The target, an aldehyde-activating protein from Pseudomonadota: MRKGSCLCGGVAFELHGPLRPVLACHCHQCRKTSGHYWACTSVPKHKLVLTKQETLSWYTSSPSAQRGFCHRCGASLFWQWHDSDAISVAAGSLDDDSACEFDQHIFSATKGSYYSIPSNEAVRPPEQDIDASN

The starting nanobody: QVQLVESGGGLVQPGGRLRLSCAASGFTFSYAFMQWYRQSPGTERELVAAIMSSGSKTDYGDSVKGRFTISRDNAKTTVYLEMNSLKPEDTATYYCSALTQYLLYWGRGTQVTVSS

Backbone model:
């Protein structure tokens, strides 16, 4: 079990399953909501337990997806596809990230121009991102 | 259409061994985080084993560590569970699971019964 929260503590949660390896998403929405690429892990929905949610808000970011954030401190915490049994969770919101393993960068075609991806980190070919876009 | 098809279950005596297979189709298998879960009647599904998309890291439930081994063959789009030193408490329905970028998929399960 791993604990996490937003910065102010108004949203707190526990993750009870093994963590999907971390993906770094460079899509436009992820960059707008987090200020950089958004690095996330994932678990089945029922393995996420909200222990505090008083400041949790949801934004419908597309016809099929919504993003959970703290309306007090602004932390971008969750992404959820409406029909999915899984939920994506900001890796940086975990109190202990020692169970996190980095996987790869996705949606690199829309990455910011101000940074480079290290050559030793995997990048998913942009044509293979199609099943995950909009 | 995504499919996860488990096979290799059956009846085995205590101390025996089985090899489960999960054939996967309908998604990019080489990117999937693959898992085995099990469930006995009246209990919640519990994690048995998990394997990273590359195969470079594995994880195991405490009750099976040292006895079970998960592996994958990305060319055959198949994940395996080698089960050694089987005990009656390993009796359960075993489910293959794939957690992709956005979606969680489950197989139908295969029954393993450990009994004399």
């Amino acid at each position: 079990m791993r604990k996490g929260s937003c910065l102010c503590g108004g949203v707190a949660f526990e993750l009870h399953g093994p963590l999907r390896p971390v993906l770094a998403c460079h899509c436009h929405q992820c960059r707008k909501t987090s200020g950089h690429y958004w690095a996330c892990t994932s678990v089945p929905k029922h393995k996420l337990v909200l222990t505090k949610q008083e400041t949790l808000s949801w934004y419908t970011s597309s016809p099929s997806a919504q993003r959970g954030f703290c309306h007090r401190c602004g932390a971008s915490l969750f992404w959820q596809w409406h029909d999915s049994d899984a939920i994506s969770v900001a890796a940086g919101s975990l109190d202990d990230d020692s169970a996190c393993e980095f996987d790869q960068h996705i949606f690199s075609a829309t990455k910011g121009s101000y940074y480079s991806i290290p050559s030793n980190e995997a990048v998913r070919p942009p044509e293979q991102d199609i099943d995950a876009s909009n | 259409q995504v499919q996860l098809v488990e096979s290799g279950g059956g009846l085995v005596q205590p101390g025996g061994r089985l090899r489960l297979s999960c054939a996967a189709s309908g998604f990019t298998f080489s990117y999937a985080f693959m898992q085995w879960y099990r469930q006995s009647p009246g209990t919640e599904r519990e994690l048995v084993a998990a394997i990273m998309s590359s195969g470079s890291k594995t994880d195991y439930g405490d009750s099976v560590k040292g006895r079970f081994t998960i592996s994958r063959d990305n060319a055959k789009t198949t994940v395996y569970l080698e089960m050694n030193s089987l005990k009656p408490e390993d009796t359960a329905t075993y489910y293959c699971s794939a957690l992709t970028q956005y979606l969680l998929y489950w197989g139908r399960g295969t029954q393993v019964t450990v009994s004399s």

The site combined strands carrying the target's Trp79, Trp81 and Ile106 with loops bearing Arg20, Glu101, Arg124 and Ile130. Every structure and binding effect described here was computed, not measured. Numbering is sequential along each chain, with no antibody scheme applied. Each mutant was compared with the template, the best design up to then.

The first mutant, Y31E, altered CDR1 of a nanobody that had no reliable placement on the target, so Tyr31 had no known partners. It came out behind in the prediction. It too lacked a dependable pose, leaving no contacts to explain why.

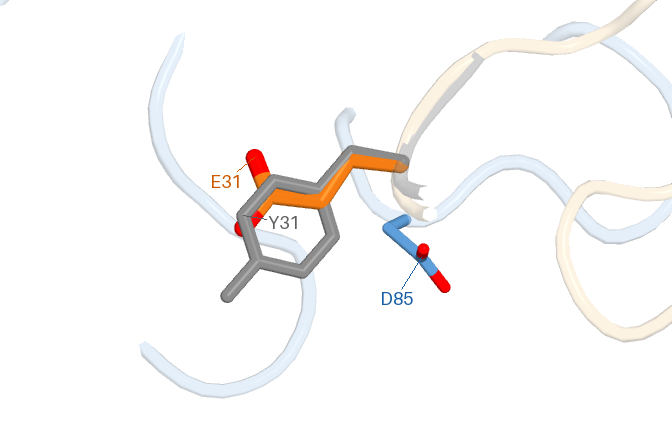
Y31E near target Asp85, with the old binder laid onto the new pose (old side chain gray, new orange, target blue). Throughout, dashed lines are the polar contacts of just the one model drawn; the discussion ignores those that don't recur across predictions.

Y102W enlarged a CDR3 tyrosine whose contacts were likewise unknown. This was a predicted gain and became the template. A credible pose emerged, with Trp102 against the target's Cys40, Trp79, Trp81, Ile106, Ile130 and Ala132. Its backbone hydrogen-bonded to target Ser84, and its side chain to the Ile130 backbone. The broad indole probably suited this largely hydrophobic pocket.

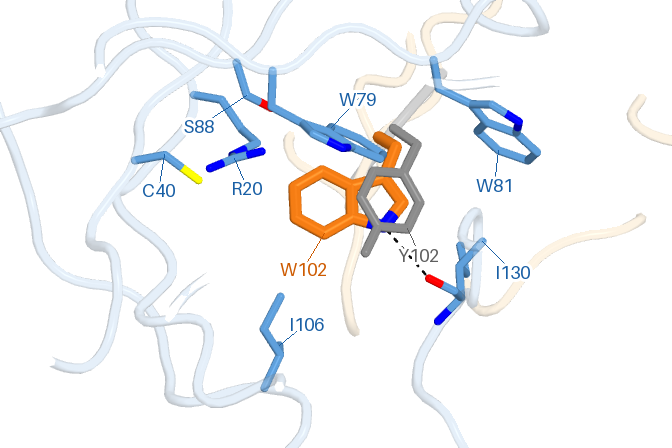
Y102W among target Trp79, Trp81, Ile106 and Ile130.

W102L put leucine in place of that pocket-bound indole. The mutant was predicted to bind much more weakly, and the pose became uncertain. Hydrophobicity alone was apparently insufficient, since leucine lacks both the flat ring and a side-chain hydrogen-bond donor.

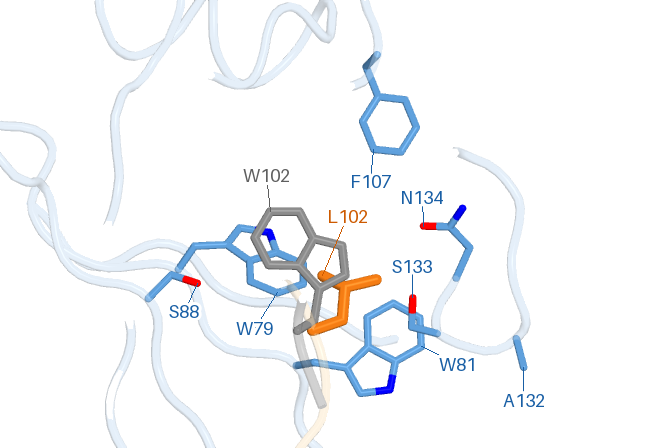
W102L beside target Trp79, Trp81 and Phe107.

In CDR2, S53K lengthened a serine that only grazed target Asp103. The prediction was essentially unchanged, and Ser53 stayed. Lys53 formed a salt bridge with Asp103, but binder Met52 lost target Glu101, and a hydrogen bond to target Gln128 passed from binder Thr28 to Tyr31. These shifts may have cancelled out.

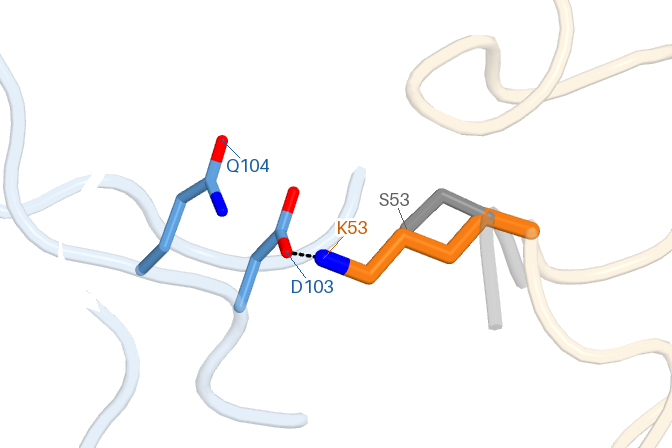
S53K with target Asp103 and Gln104.

S53R, at the same lightly engaged serine, came with L104H, at a CDR3 leucine resting on target Pro44. The pair scored below the template. With no trustworthy pose, neither change could be singled out.

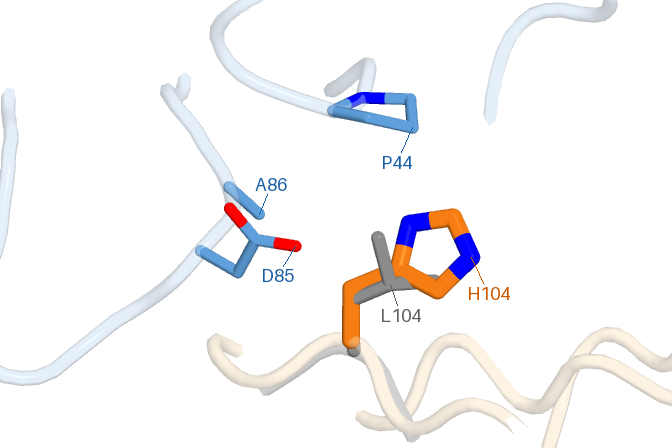
L104H near target Pro44, Asp85 and Ala86.

F33L removed a CDR1 ring that lay along the target loop from Pro18 to Pro21. A large predicted loss followed, and the nanobody could no longer be placed reliably. Leucine may have been too small to cover that stretch.

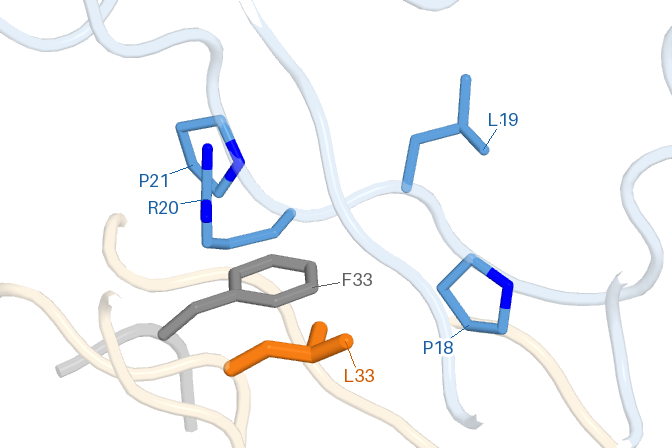
F33L against target Pro18, Leu19, Arg20 and Pro21.

The next mutant combined K57R, at a CDR2 lysine salt-bridged to target Glu101, with T100D, at a CDR3 threonine that brushed target Arg20 and Ile130. It was expected to be a stronger binder, and both changes were carried forward. Arg57 kept the bridge, while Asp100 leaned on Ile130 and paired with target Arg124. That new charge pair was a plausible cause, though neither change was tested alone.

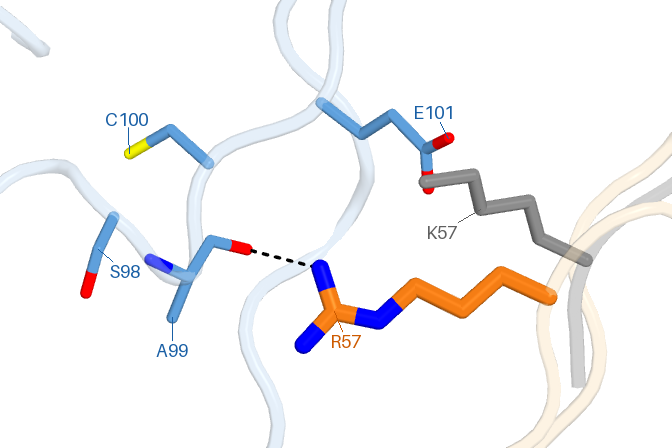
K57R beside target Ala99, Cys100 and Glu101.

W102Y restored tyrosine where the indole now touched the target's Cys25, Cys40, Trp79, Ile106 and Phe107. The mutant scored level with the template, which kept Trp102. Tyr102 held only Trp79 and the backbone bond to target Ser84, so the contacts did not explain the tie. Perhaps the changes at 57 and 100 had made the larger ring less necessary.

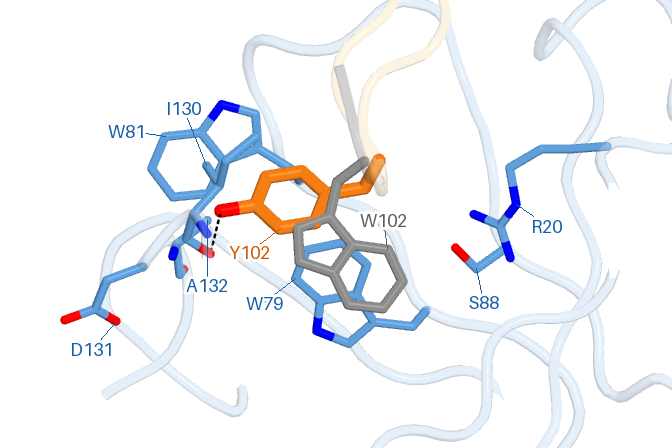
W102Y with target Trp79, Trp81 and Ile130.

Y31S was paired with Q101Y. Binder Tyr31 had lain on target Arg124 and hydrogen-bonded to Gln128. In CDR3, Gln101 had nestled among the target's Leu23, Ile106, Arg124, Asp129 and Ile130, hydrogen-bonding to Arg20, Asp129 and the Ile130 backbone. The mutant came out far behind in the prediction and had no settled pose. Disturbing the well-connected glutamine may have mattered, but the effects could not be separated.

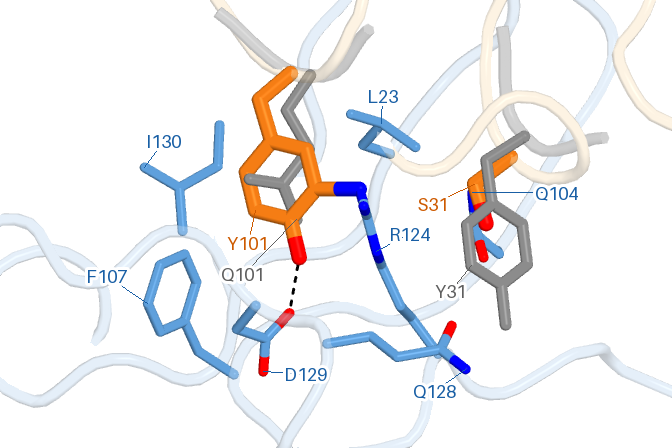
Q101Y and Y31S near target Leu23, Arg124, Gln128 and Asp129.

Y31H and D100S together replaced the tyrosine touching target Arg124 and Gln128 and the aspartate bridged to Arg124. This was expected to be a much weaker binder, again without a reliable placement. Serine could not sustain the salt bridge, although the histidine may also have contributed.

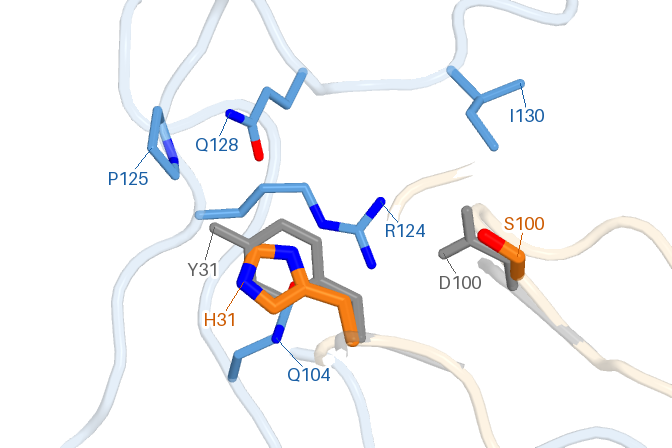
Y31H and D100S, laid onto the template's pose, near target Arg124, Gln128 and Ile130.

W102Q offered an amide to the pocket where the indole met target Cys40, Trp79 and Ile106. The result was a predicted loss. Gln102 touched the target's Trp79 and Ile87 and hydrogen-bonded to Ser88 and the Trp79 backbone, while binder Gln101 no longer lay against target Asp129. Polar bonds seemingly could not replace an aromatic ring here.

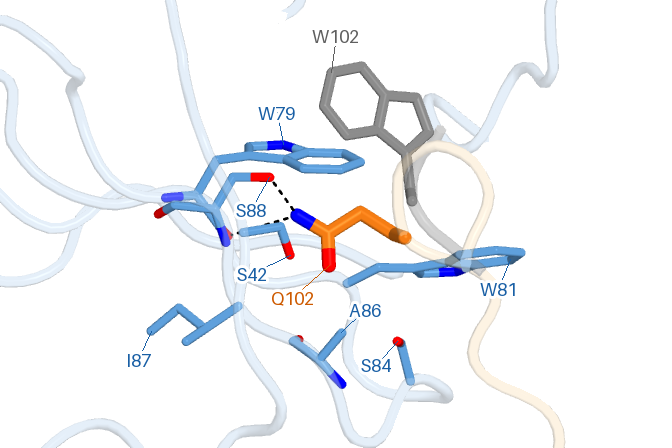
W102Q among target Trp79, Ile87 and Ser88.

R57Y exchanged the arginine salt-bridged to target Glu101 for a neutral ring. The mutant was predicted to bind more tightly and took over as template. Tyr57 still rested on Glu101, and binder Tyr31 gained a backbone hydrogen bond to target Gln104. Binder Met52 shifted from Glu101 to target Asp103, and Phe33 left target Pro18. The bridge was evidently dispensable, and the benefit may have come from reseating the neighboring loops.

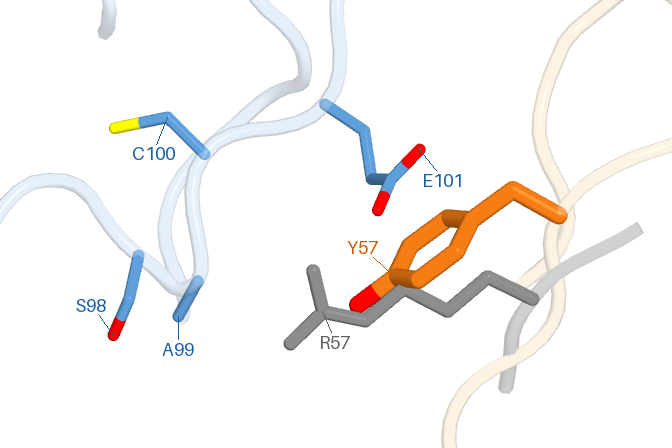
R57Y alongside target Ala99 and Glu101.

S53Q, at a serine now hydrogen-bonded to target Asp103, accompanied Y57R, at the ring lying on Glu101. Together they scored below the template. Gln53 kept its bond and Arg57 regained the bridge, but the arginine also approached the like charge of target Arg2. Binder Tyr31 traded target Gln104 and Pro125 for Gln128. This fitted a preference for tyrosine at 57, though Gln53's share was unknown.

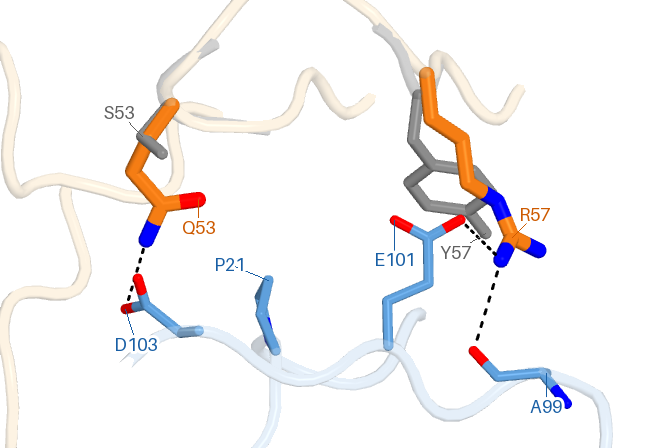
Y57R and S53Q near target Glu101 and Asp103, with the old binder laid onto the new pose.

Q101Y was then made alone, replacing the glutamine that touched target Leu23 and Ile106 and bonded to the Ile130 backbone. It was predicted to bind more weakly. Tyr101 hydrogen-bonded to the target's Arg124, Asp129 and Gln128 backbone, but lost Leu23 and Ile130. Its binder neighbors also slipped: Asp100 left Ile130, and Trp102 lost Ile106 and its bond to Ile130. The ring probably pushed CDR3 out of its seat.

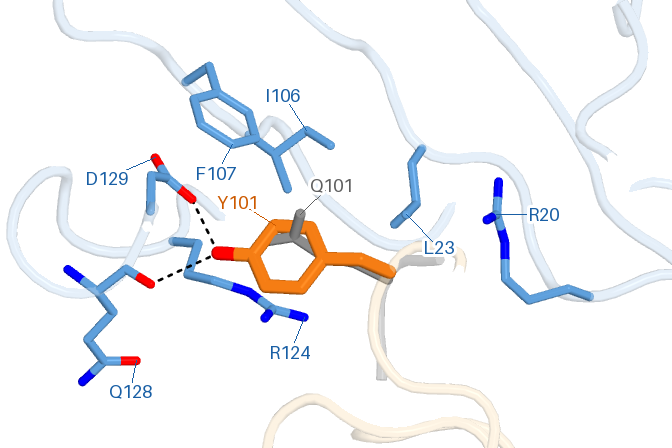
Q101Y among target Leu23, Ile106, Arg124 and Asp129.

L99W enlarged a CDR3 leucine whose sole partner was target Arg20. It brought a large predicted gain and joined the template. Trp99 kept Arg20 and reached the target's Ser42, Val43 and Ala86. Covering this unused surface apparently outweighed contacts lost elsewhere, those of binder Phe33, Ser53 and Trp102 with target Arg20, Asp103 and Phe107, respectively.

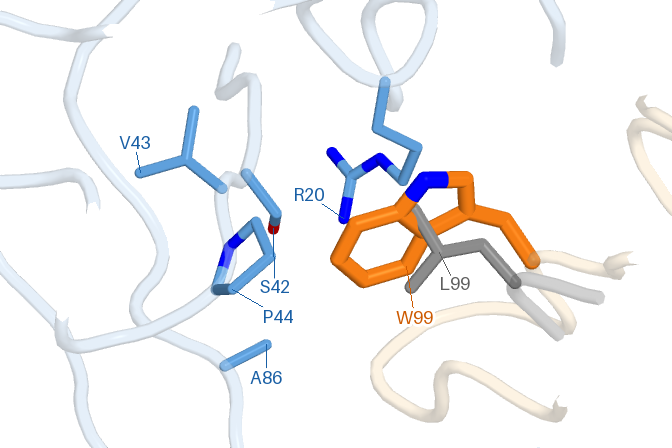
L99W with target Arg20, Ser42, Val43 and Ala86.

T28S and Y31G trimmed CDR1, where Thr28 touched target Gln128 and Tyr31 lay on target Gln104, Arg124 and Pro125. The prediction hardly moved, and the template was retained. Ser28 still met Gln128, Gly31 preserved the backbone hydrogen bond to Gln104, and binder Ser53 regained its bond to target Asp103. In this background, the tyrosine ring seemed to add little.

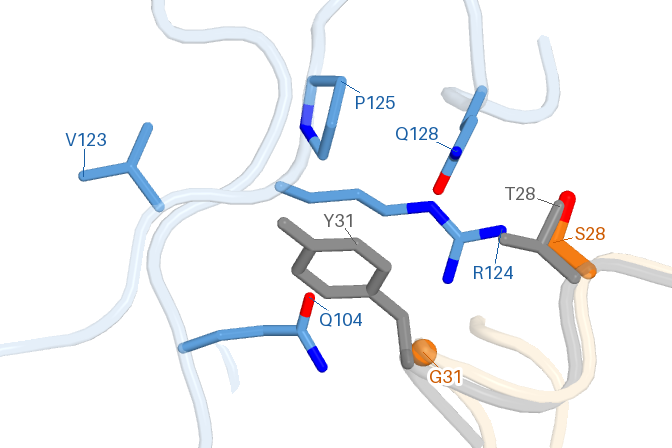
Y31G and T28S near target Gln104, Arg124, Pro125 and Gln128.

The best design overall carried K57Y, L99W, T100D and Y102W. It came out far ahead of the starting nanobody in the prediction, with a confidently modelled interface.

Its sequence: QVQLVESGGGLVQPGGRLRLSCAASGFTFSYAFMQWYRQSPGTERELVAAIMSSGSYTDYGDSVKGRFTISRDNAKTTVYLEMNSLKPEDTATYYCSAWDQWLLYWGRGTQVTVSS

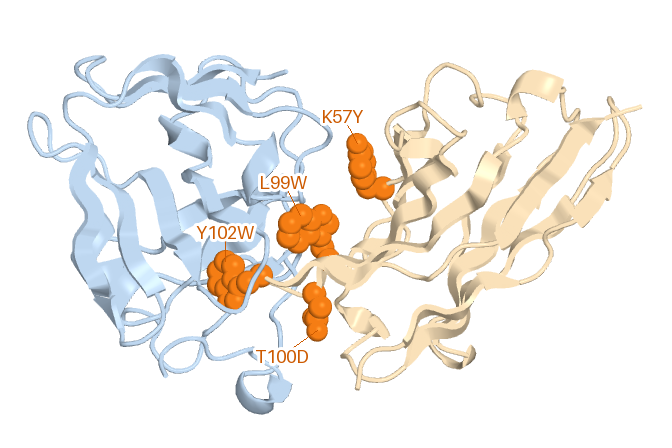
The final complex, with the target pale blue, the binder pale orange and side chains that differ from the start as orange spheres.

Taken together, the predictions favored an interface carried by CDR3. Binder position 99 did best with a large aromatic spanning target Arg20 to Ala86. Position 102 called for a ring against target Trp79, with tryptophan safest and tyrosine comparable in one background. Between them, glutamine at 101 fitted beside target Ile130, and aspartate at 100 complemented Arg124, though its contribution was never isolated. Outside CDR3, the predictions favored phenylalanine at 33 over target Pro21 and tyrosine at 57 against target Glu101, while positions 28 and 31 tolerated small residues once Trp99 was present.

The choices to avoid were leucine at 33, leucine or glutamine at 102, and tyrosine at 101. Nor was it enough to pair charges with the target's acidic loop, since lysine at 53 brought no predicted benefit and arginine at 57 scored below a neutral ring.